# Shaping a minibinder against a bacterial SCP2 domain

The target is an SCP2 domain-containing protein from the bacterial family Bacillaceae, and the sequence used here may be just one domain of it.

Target sequence: MAIEEKLKTLVTKMNEDSSGLNGLQATYSFDITDEDHLEWGVKVSPEQVELSESLLEDADCLLRMNASNFEKLLDGTLNATSAFMMGKIKAKGDLTYALKLQNVLNNYR

The site combines helices, strands and the loops between them. One helical stretch of the target presents T81, S82, F84, M85 and M86, with N79 just before it and L95 and L99 on a neighbouring helix. Beside this largely hydrophobic surface, the strands carry the positively charged R64, K90 and K92.

The binder is an 80-residue miniprotein, starting from this sequence: NNLFFDPEFDQNPEIKKLLKVFYEYFKDRGKKKPAREFLKLIRKIKKSGDLAKFRKDLVKLFKKYEDDAEEAANEYLASQ

In silico complex, binder last:
Amino acid sequence: MAIEEKLKTLVTKMNEDSSGLNGLQATYSFDITDEDHLEWGVKVSPEQVELSESLLEDADCLLRMNASNFEKLLDGTLNATSAFMMGKIKAKGDLTYALKLQNVLNNYR
Amino acid sequence: NNLFFDPEFDQNPEIKKLLKVFYEYFKDRGKKKPAREFLKLIRKIKKSGDLAKFRKDLVKLFKKYEDDAEEAANEYLASQ
Repeated sequence: MAIEEKLKTLVTKMNEDSSGLNGLQATYSFDITDEDHLEWGVKVSPEQVELSESLLEDADCLLRMNASNFEKLLDGTLNATSAFMMGKIKAKGDLTYALKLQNVLNNYR
Repeated sequence: NNLFFDPEFDQNPEIKKLLKVFYEYFKDRGKKKPAREFLKLIRKIKKSGDLAKFRKDLVKLFKKYEDDAEEAANEYLASQ
């Protein structure tokens, strides 16, 4: 059931109604560390979201976490600031984009 | 899991930015004790040049003031 299905469902909802994106323009890479090394690229623009099954080169924000924490992030049960400060999420790049992403995800719950 | 020994992630300069955000939040509200505690940690990290060395102290201080620190981060984001 999978984290992949949750992610694809969220992307579909975002593309069906982009108002919850709040004008976000950012690229994200997700490196999920505790399975077959799952990698996702997410390109967010104000009106659409594009999903890739690989990391985006030069993404604005690279997020590294285990599968359980990624699922919690997608479900809205992981606070990004706490997760980052406690090491549950590792971020490379501008942390502001990670915080904005959490706010966007909350709009599609 | 925790990637504590990954210097690229454990030395992330955004952690220093958040610590300054937390310090300024408490300072602006006249909350002298937490402001001094965060400032002291910021100064230790700067003197050492090694953020990972203070990881446990950072987590402990964040947890002590977690609700206010989360609000501080939210206010910072709103101002961006």

Its first helix and the preceding loop face the target's strands, while helices 2 and 4 cover the helical surface. Nothing here is measured in a lab: the structures are predicted, and each effect is judged by computation. Every design is made from, and compared with, the best one so far, called the parent sequence. Replacements always refer to the binder.

## Helix 2 and the N-terminal region

Computed for L18N: weaker binding to the target. In the parent sequence, L18 on helix 2 nestles against the target's F84, M85 and L95. With asparagine there, the binder has no reliably predicted placement. A polar amide is probably a poor match for these greasy side chains, which offer little to replace its hydrogen bonds with water. Leucine stays.

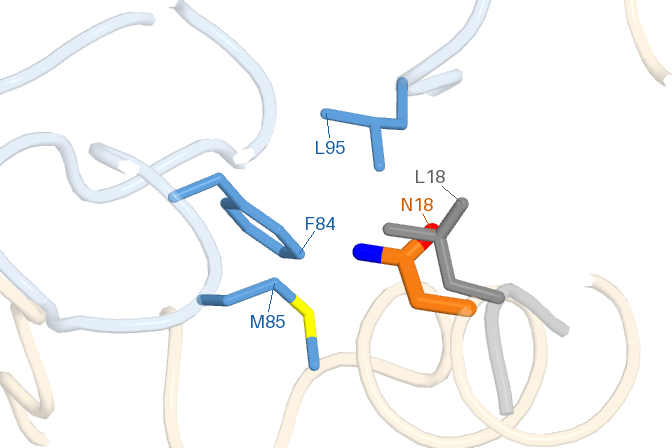
L18N laid onto the parent sequence's pose, with the old side chain in gray, the new one in orange and the target's F84, M85 and L95 in blue. Dashes in these pictures mark polar contacts in a single prediction; the description keeps to bonds found in a majority of the models.

As a variant of the parent sequence, N2L is predicted to be about as effective a binder. N2, in the binder's opening loop, only grazes the target's M86 and G87, and leucine finds no lasting contact. Elsewhere, binder R55 gains a hydrogen bond to the backbone of target M85, while binder L3 leaves target R64 and K90. The replacement is not kept.

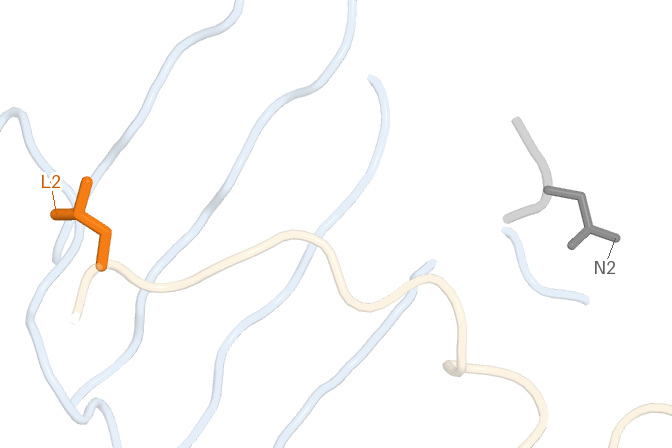
N2L, with the earlier binder laid onto the new pose and no target residue near enough to draw.

Predicted affinity after N2S stands roughly level with that of the parent sequence. Serine also fails to turn asparagine's glancing contact into a steady one. Binder E14 gains contact with target D94, and binder L3 loses target K90. With greasy and small polar residues faring alike, position 2 seems to contribute little, and N2 remains.

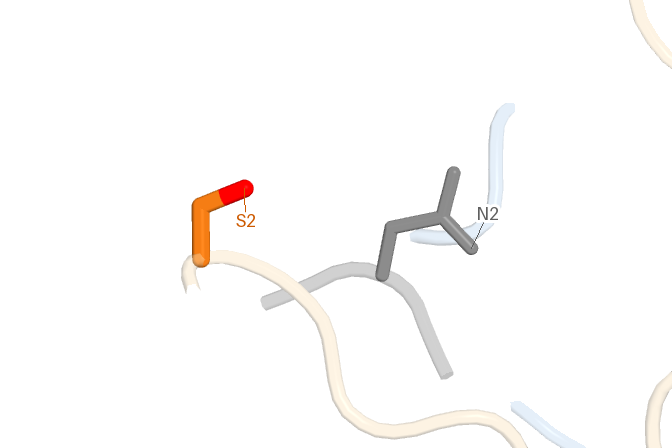
N2S, with the earlier binder overlaid on the new pose and no target residue within drawing range.

Relative to the parent sequence, D10F is expected to be detrimental to binding. D10, on binder helix 1, forms a salt bridge with the target's K90. Phenylalanine removes the negative charge and adds a bulky ring, and the modelled complex becomes uncertain. Either change could be responsible, and the aspartate is retained.

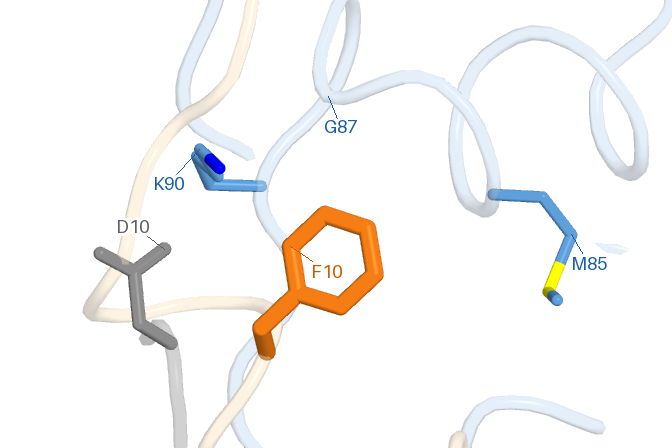
D10F laid onto the parent sequence's pose, beside the target's M85, G87 and K90.

The modelled consequence of L3D is essentially preserved binding. L3, in the opening loop, rests against the target's R64 and K90. An aspartate might seem a natural partner for those positive charges, but it holds on to neither, and the salt bridge from binder D6 to target R64 disappears too. These loop contacts appear dispensable, though the replacement brings no advantage and is not carried forward.

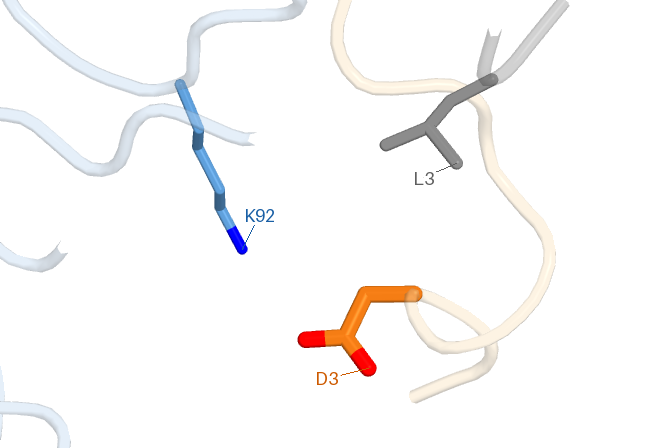
L3D near the target's K92, with the earlier binder laid onto the new pose.

## Helices 4 and 1

Predicted binding by the E66W variant trails far behind that of the parent sequence. E66, on binder helix 4, accepts a hydrogen bond from the target's S82. With tryptophan, no dependable arrangement of the two proteins emerges. Its large ring cannot accept that bond as a carboxylate does, and may also crowd the interface. E66 stays.

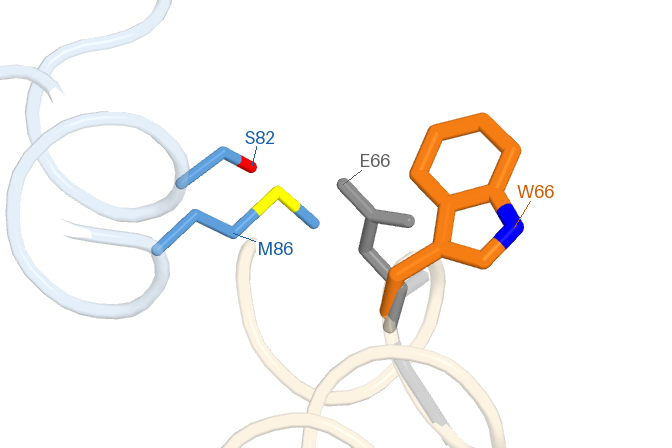
E66W laid onto the parent sequence's pose, next to the target's S82 and M86.

Computed for F62I: largely unaltered binding to the target. F62 on helix 4 lies across the target's T81, S82, M85 and M86, and isoleucine reaches all but T81. Other binder residues adjust: F22 meets target T81, I15 meets target M85 and E66 settles against target S82, while F9 loses target L62. This repacking may make up for the smaller side chain. The parent sequence keeps F62.

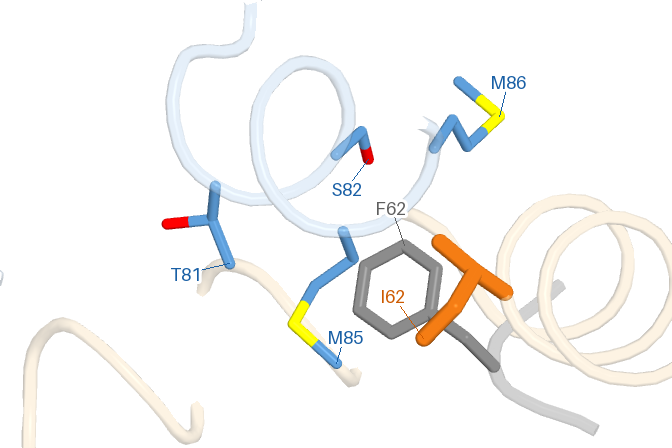
F62I against the target's T81, S82, M85 and M86.

The D10T variant is predicted to be a weaker binder than the parent sequence. Threonine cannot reproduce aspartate's salt bridge to target K90, and the binder's placement is again unresolved. Since a small polar residue falls short just as a large aromatic one does, the missing charge is a likelier explanation than bulk. D10 is retained.

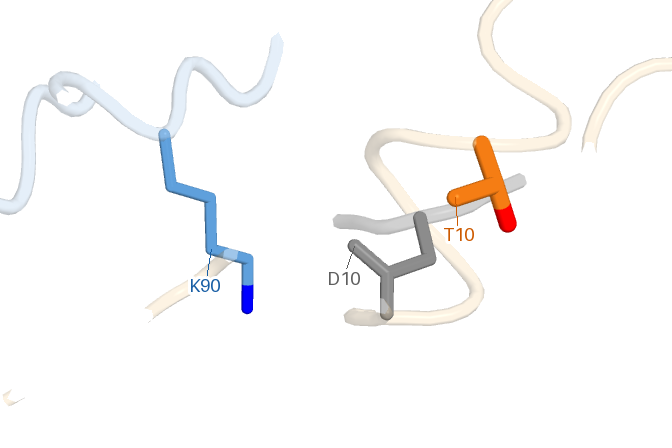
D10T beside the target's K90.

## Helix 4 along the target's N79 to M86 stretch

Modelled affinity after E70N stands above that of the parent sequence. E70 on helix 4 only skims the target's N79 and S82, whereas the shorter, neutral asparagine makes a hydrogen bond to S82. That bond plausibly explains the gain, which comes even as binder L3 slips off target K90. E70N becomes part of the parent sequence.

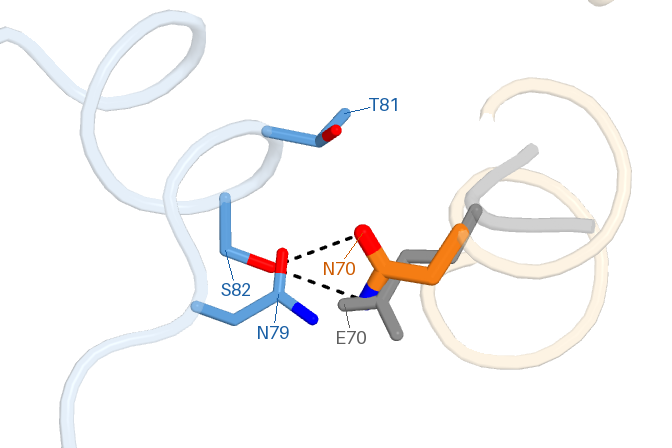
E70N with the target's N79, T81 and S82.

Relative to this new parent sequence, N70D is expected to be highly detrimental to binding. The hydrogen bond moves from target S82 to target N79, and binder F62 loses contact with target M86. Aspartate is nearly the same shape as asparagine, but it is charged and its side chain cannot donate a hydrogen bond. Together with the earlier glutamate, this suggests that the spot prefers a neutral amide to an acid. N70 stays.

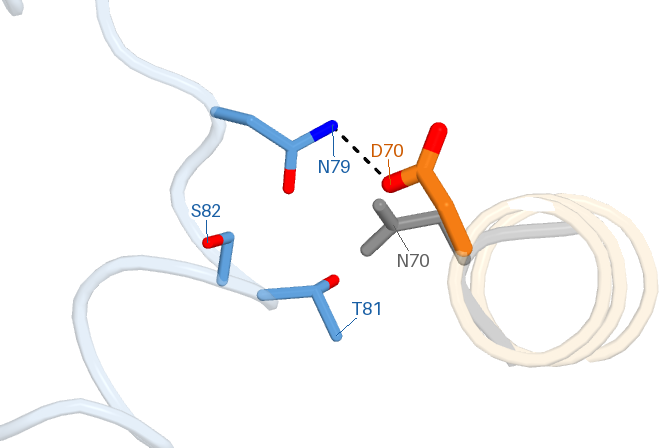
N70D with the target's N79, T81 and S82.

The predicted consequence of L58I/F62D/N70L is greatly weakened binding. In the parent sequence, binder L58 touches target M85, binder F62 covers target S82, M85 and M86, and binder N70 bonds to target S82. The variant yields no trustworthy pose. Placing a charge against methionines and removing the amide's hydrogen bond are both plausible costs, but this design cannot separate them. None of its replacements is adopted.

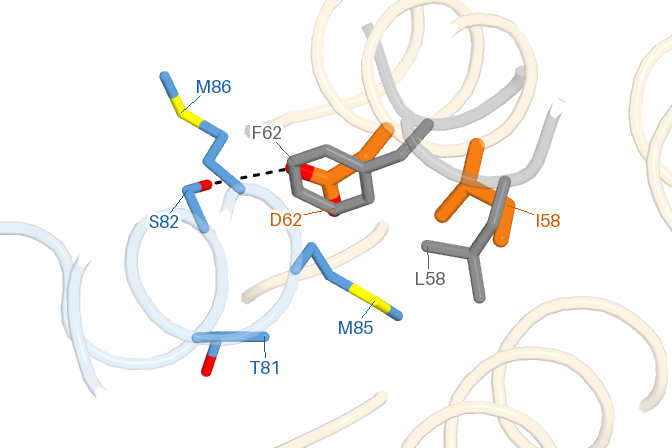
F62D and L58I with the target's T81, S82, M85 and M86.

Modelled binding by the L58I/F62H/K63R variant surpasses that of the parent sequence. Histidine keeps phenylalanine's contacts with target S82, M85 and M86 and adds a hydrogen bond to S82. Binder R63 lies against target M86 as the lysine did, I58 has a lighter touch on target M85 than the leucine, and N70 gains contact with target N79. A ring that can also hydrogen bond seems well suited to this mixed surface, although no single replacement can take the credit. All three are carried forward.

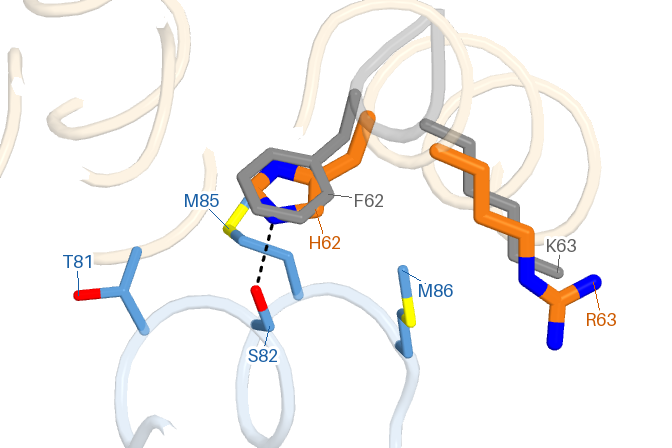
F62H and K63R with the target's T81, S82, M85 and M86.

Computed for V59K: tighter binding to the target. Both valine and lysine at this helix 4 position lean on the target's M86, and lysine's long hydrocarbon stem can do so while leaving its charge in water. Elsewhere, binder R55 gains a hydrogen bond to the backbone of target F84, the backbone of binder F4 bonds to target K90, and binder N70 loses its contact with target N79. The benefit may be indirect, since the contact at position 59 does not itself explain it. K59 joins the parent sequence.

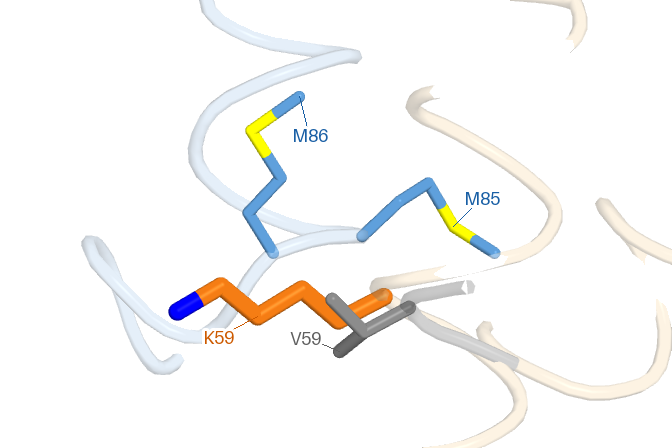
V59K beside the target's M85 and M86.

As a variant of the parent sequence, R55Y is a weaker binder in the prediction. R55 reaches from helix 4 to hydrogen bond with the backbone of target F84 and M85, while tyrosine makes no persistent contact. Binder F4 also loses its bond to target K90, though binder E14 gains contact with target D94. Arginine's flexible reach and multiple donors probably suit these backbone carbonyls better than a rigid phenol does. R55 is kept.

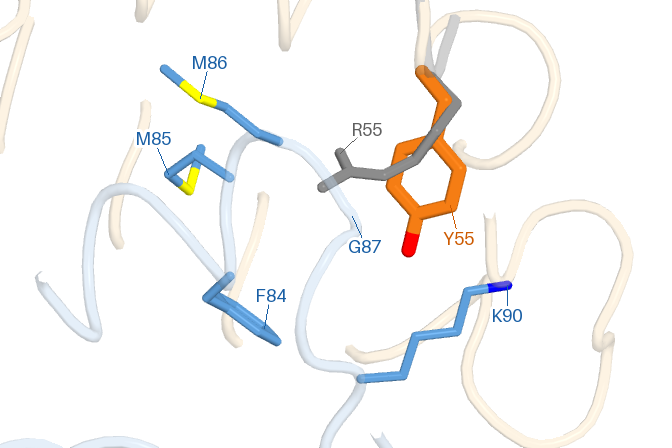
R55Y with the target's F84, M85, M86, G87 and K90.

## Across the target's helical face

Predicted affinity after L18F stands above that of the parent sequence. Leucine touches the target's F84, M85 and L95, whereas phenylalanine sits against L95 and L99. Nearby on helix 2, binder E14 gains contact with target F84 and D94. Read alongside L18N, this suggests that the position needs a hydrophobic residue and has room for a larger one extending toward target L99. F18 is carried forward.

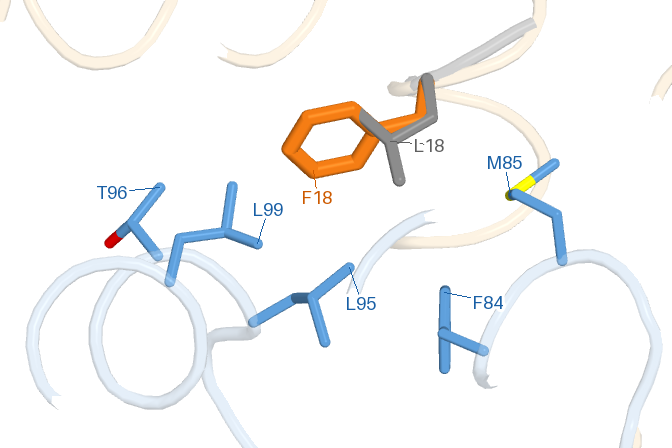
L18F among the target's F84, M85, L95, T96 and L99.

Relative to the parent sequence, N1Y/H62T/A73Q is expected to be very damaging to binding. At the binder's tip, position 1 trades a faint contact with target R64 for one with target L55. T62 still touches target S82, M85 and M86 but lacks histidine's hydrogen bond. Where A73 simply rests on target T81, Q73 adds hydrogen bonds to target N79 and T81 and reaches target L99.

Among the other shifts, binder D6 gains a salt bridge to target K92, while binder E66 loses both its hydrogen bond and its packing with target S82. The losses around S82 may outweigh the new contacts, or the larger glutamine may displace helix 4, but the replacements are not tested separately. The design is set aside.

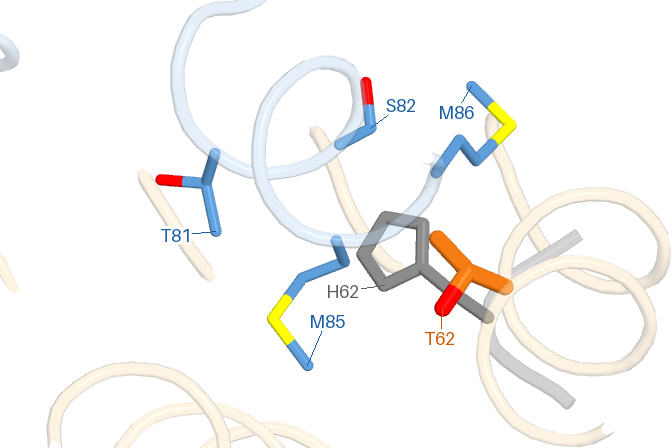
H62T with the target's T81, S82, M85 and M86.

## The whole interface

The best design carries L18F/L58I/V59K/F62H/K63R/E70N. It has a confidently modelled interface and is predicted to bind far better than the starting design.

Its sequence: NNLFFDPEFDQNPEIKKFLKVFYEYFKDRGKKKPAREFLKLIRKIKKSGDLAKFRKDIKKLHRKYEDDANEAANEYLASQ

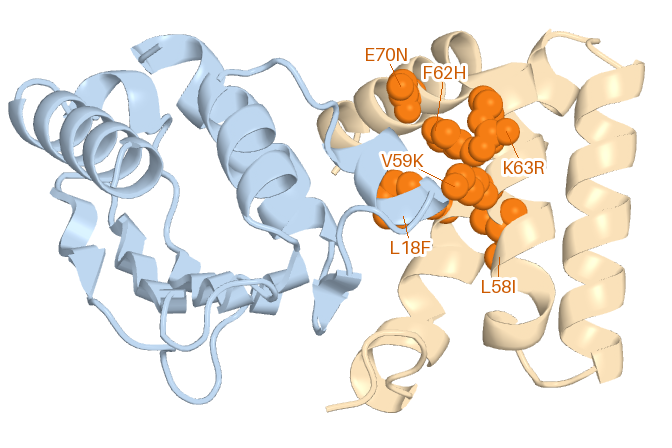
The whole final complex, with the target in pale blue, the binder in pale orange and the side chains that differ from the start as orange spheres.

The predictions favor hydrophobic cover for the target's helical face. Binder F18 meets target L95 and L99, supported by binder I15, L19, F22, I58 and L77 across the same surface. Long, basic side chains fit at binder positions 59 and 63 beside target M86, and arginine at 55 supplies a donor for the target's backbone.

Around target S82, they favor hydrogen bonding from binder H62, E66 and a neutral N70. Position 62 also accommodates phenylalanine or isoleucine, and the case for histidine rests on combined replacements. At the target's strands, binder F9 provides the packing while acidic residues pair with the positive charges, with the clearest support for binder D10 opposite target K90. Binder positions 2 and 3 appear tolerant.

The predictions argue against a small polar residue at binder position 18, losing the acid at 10, tyrosine at 55, a bulky ring at 66 and an acid at 70. Aspartate or threonine at 62, leucine at 70 and glutamine at 73 also deserve caution, though each appears only alongside other replacements.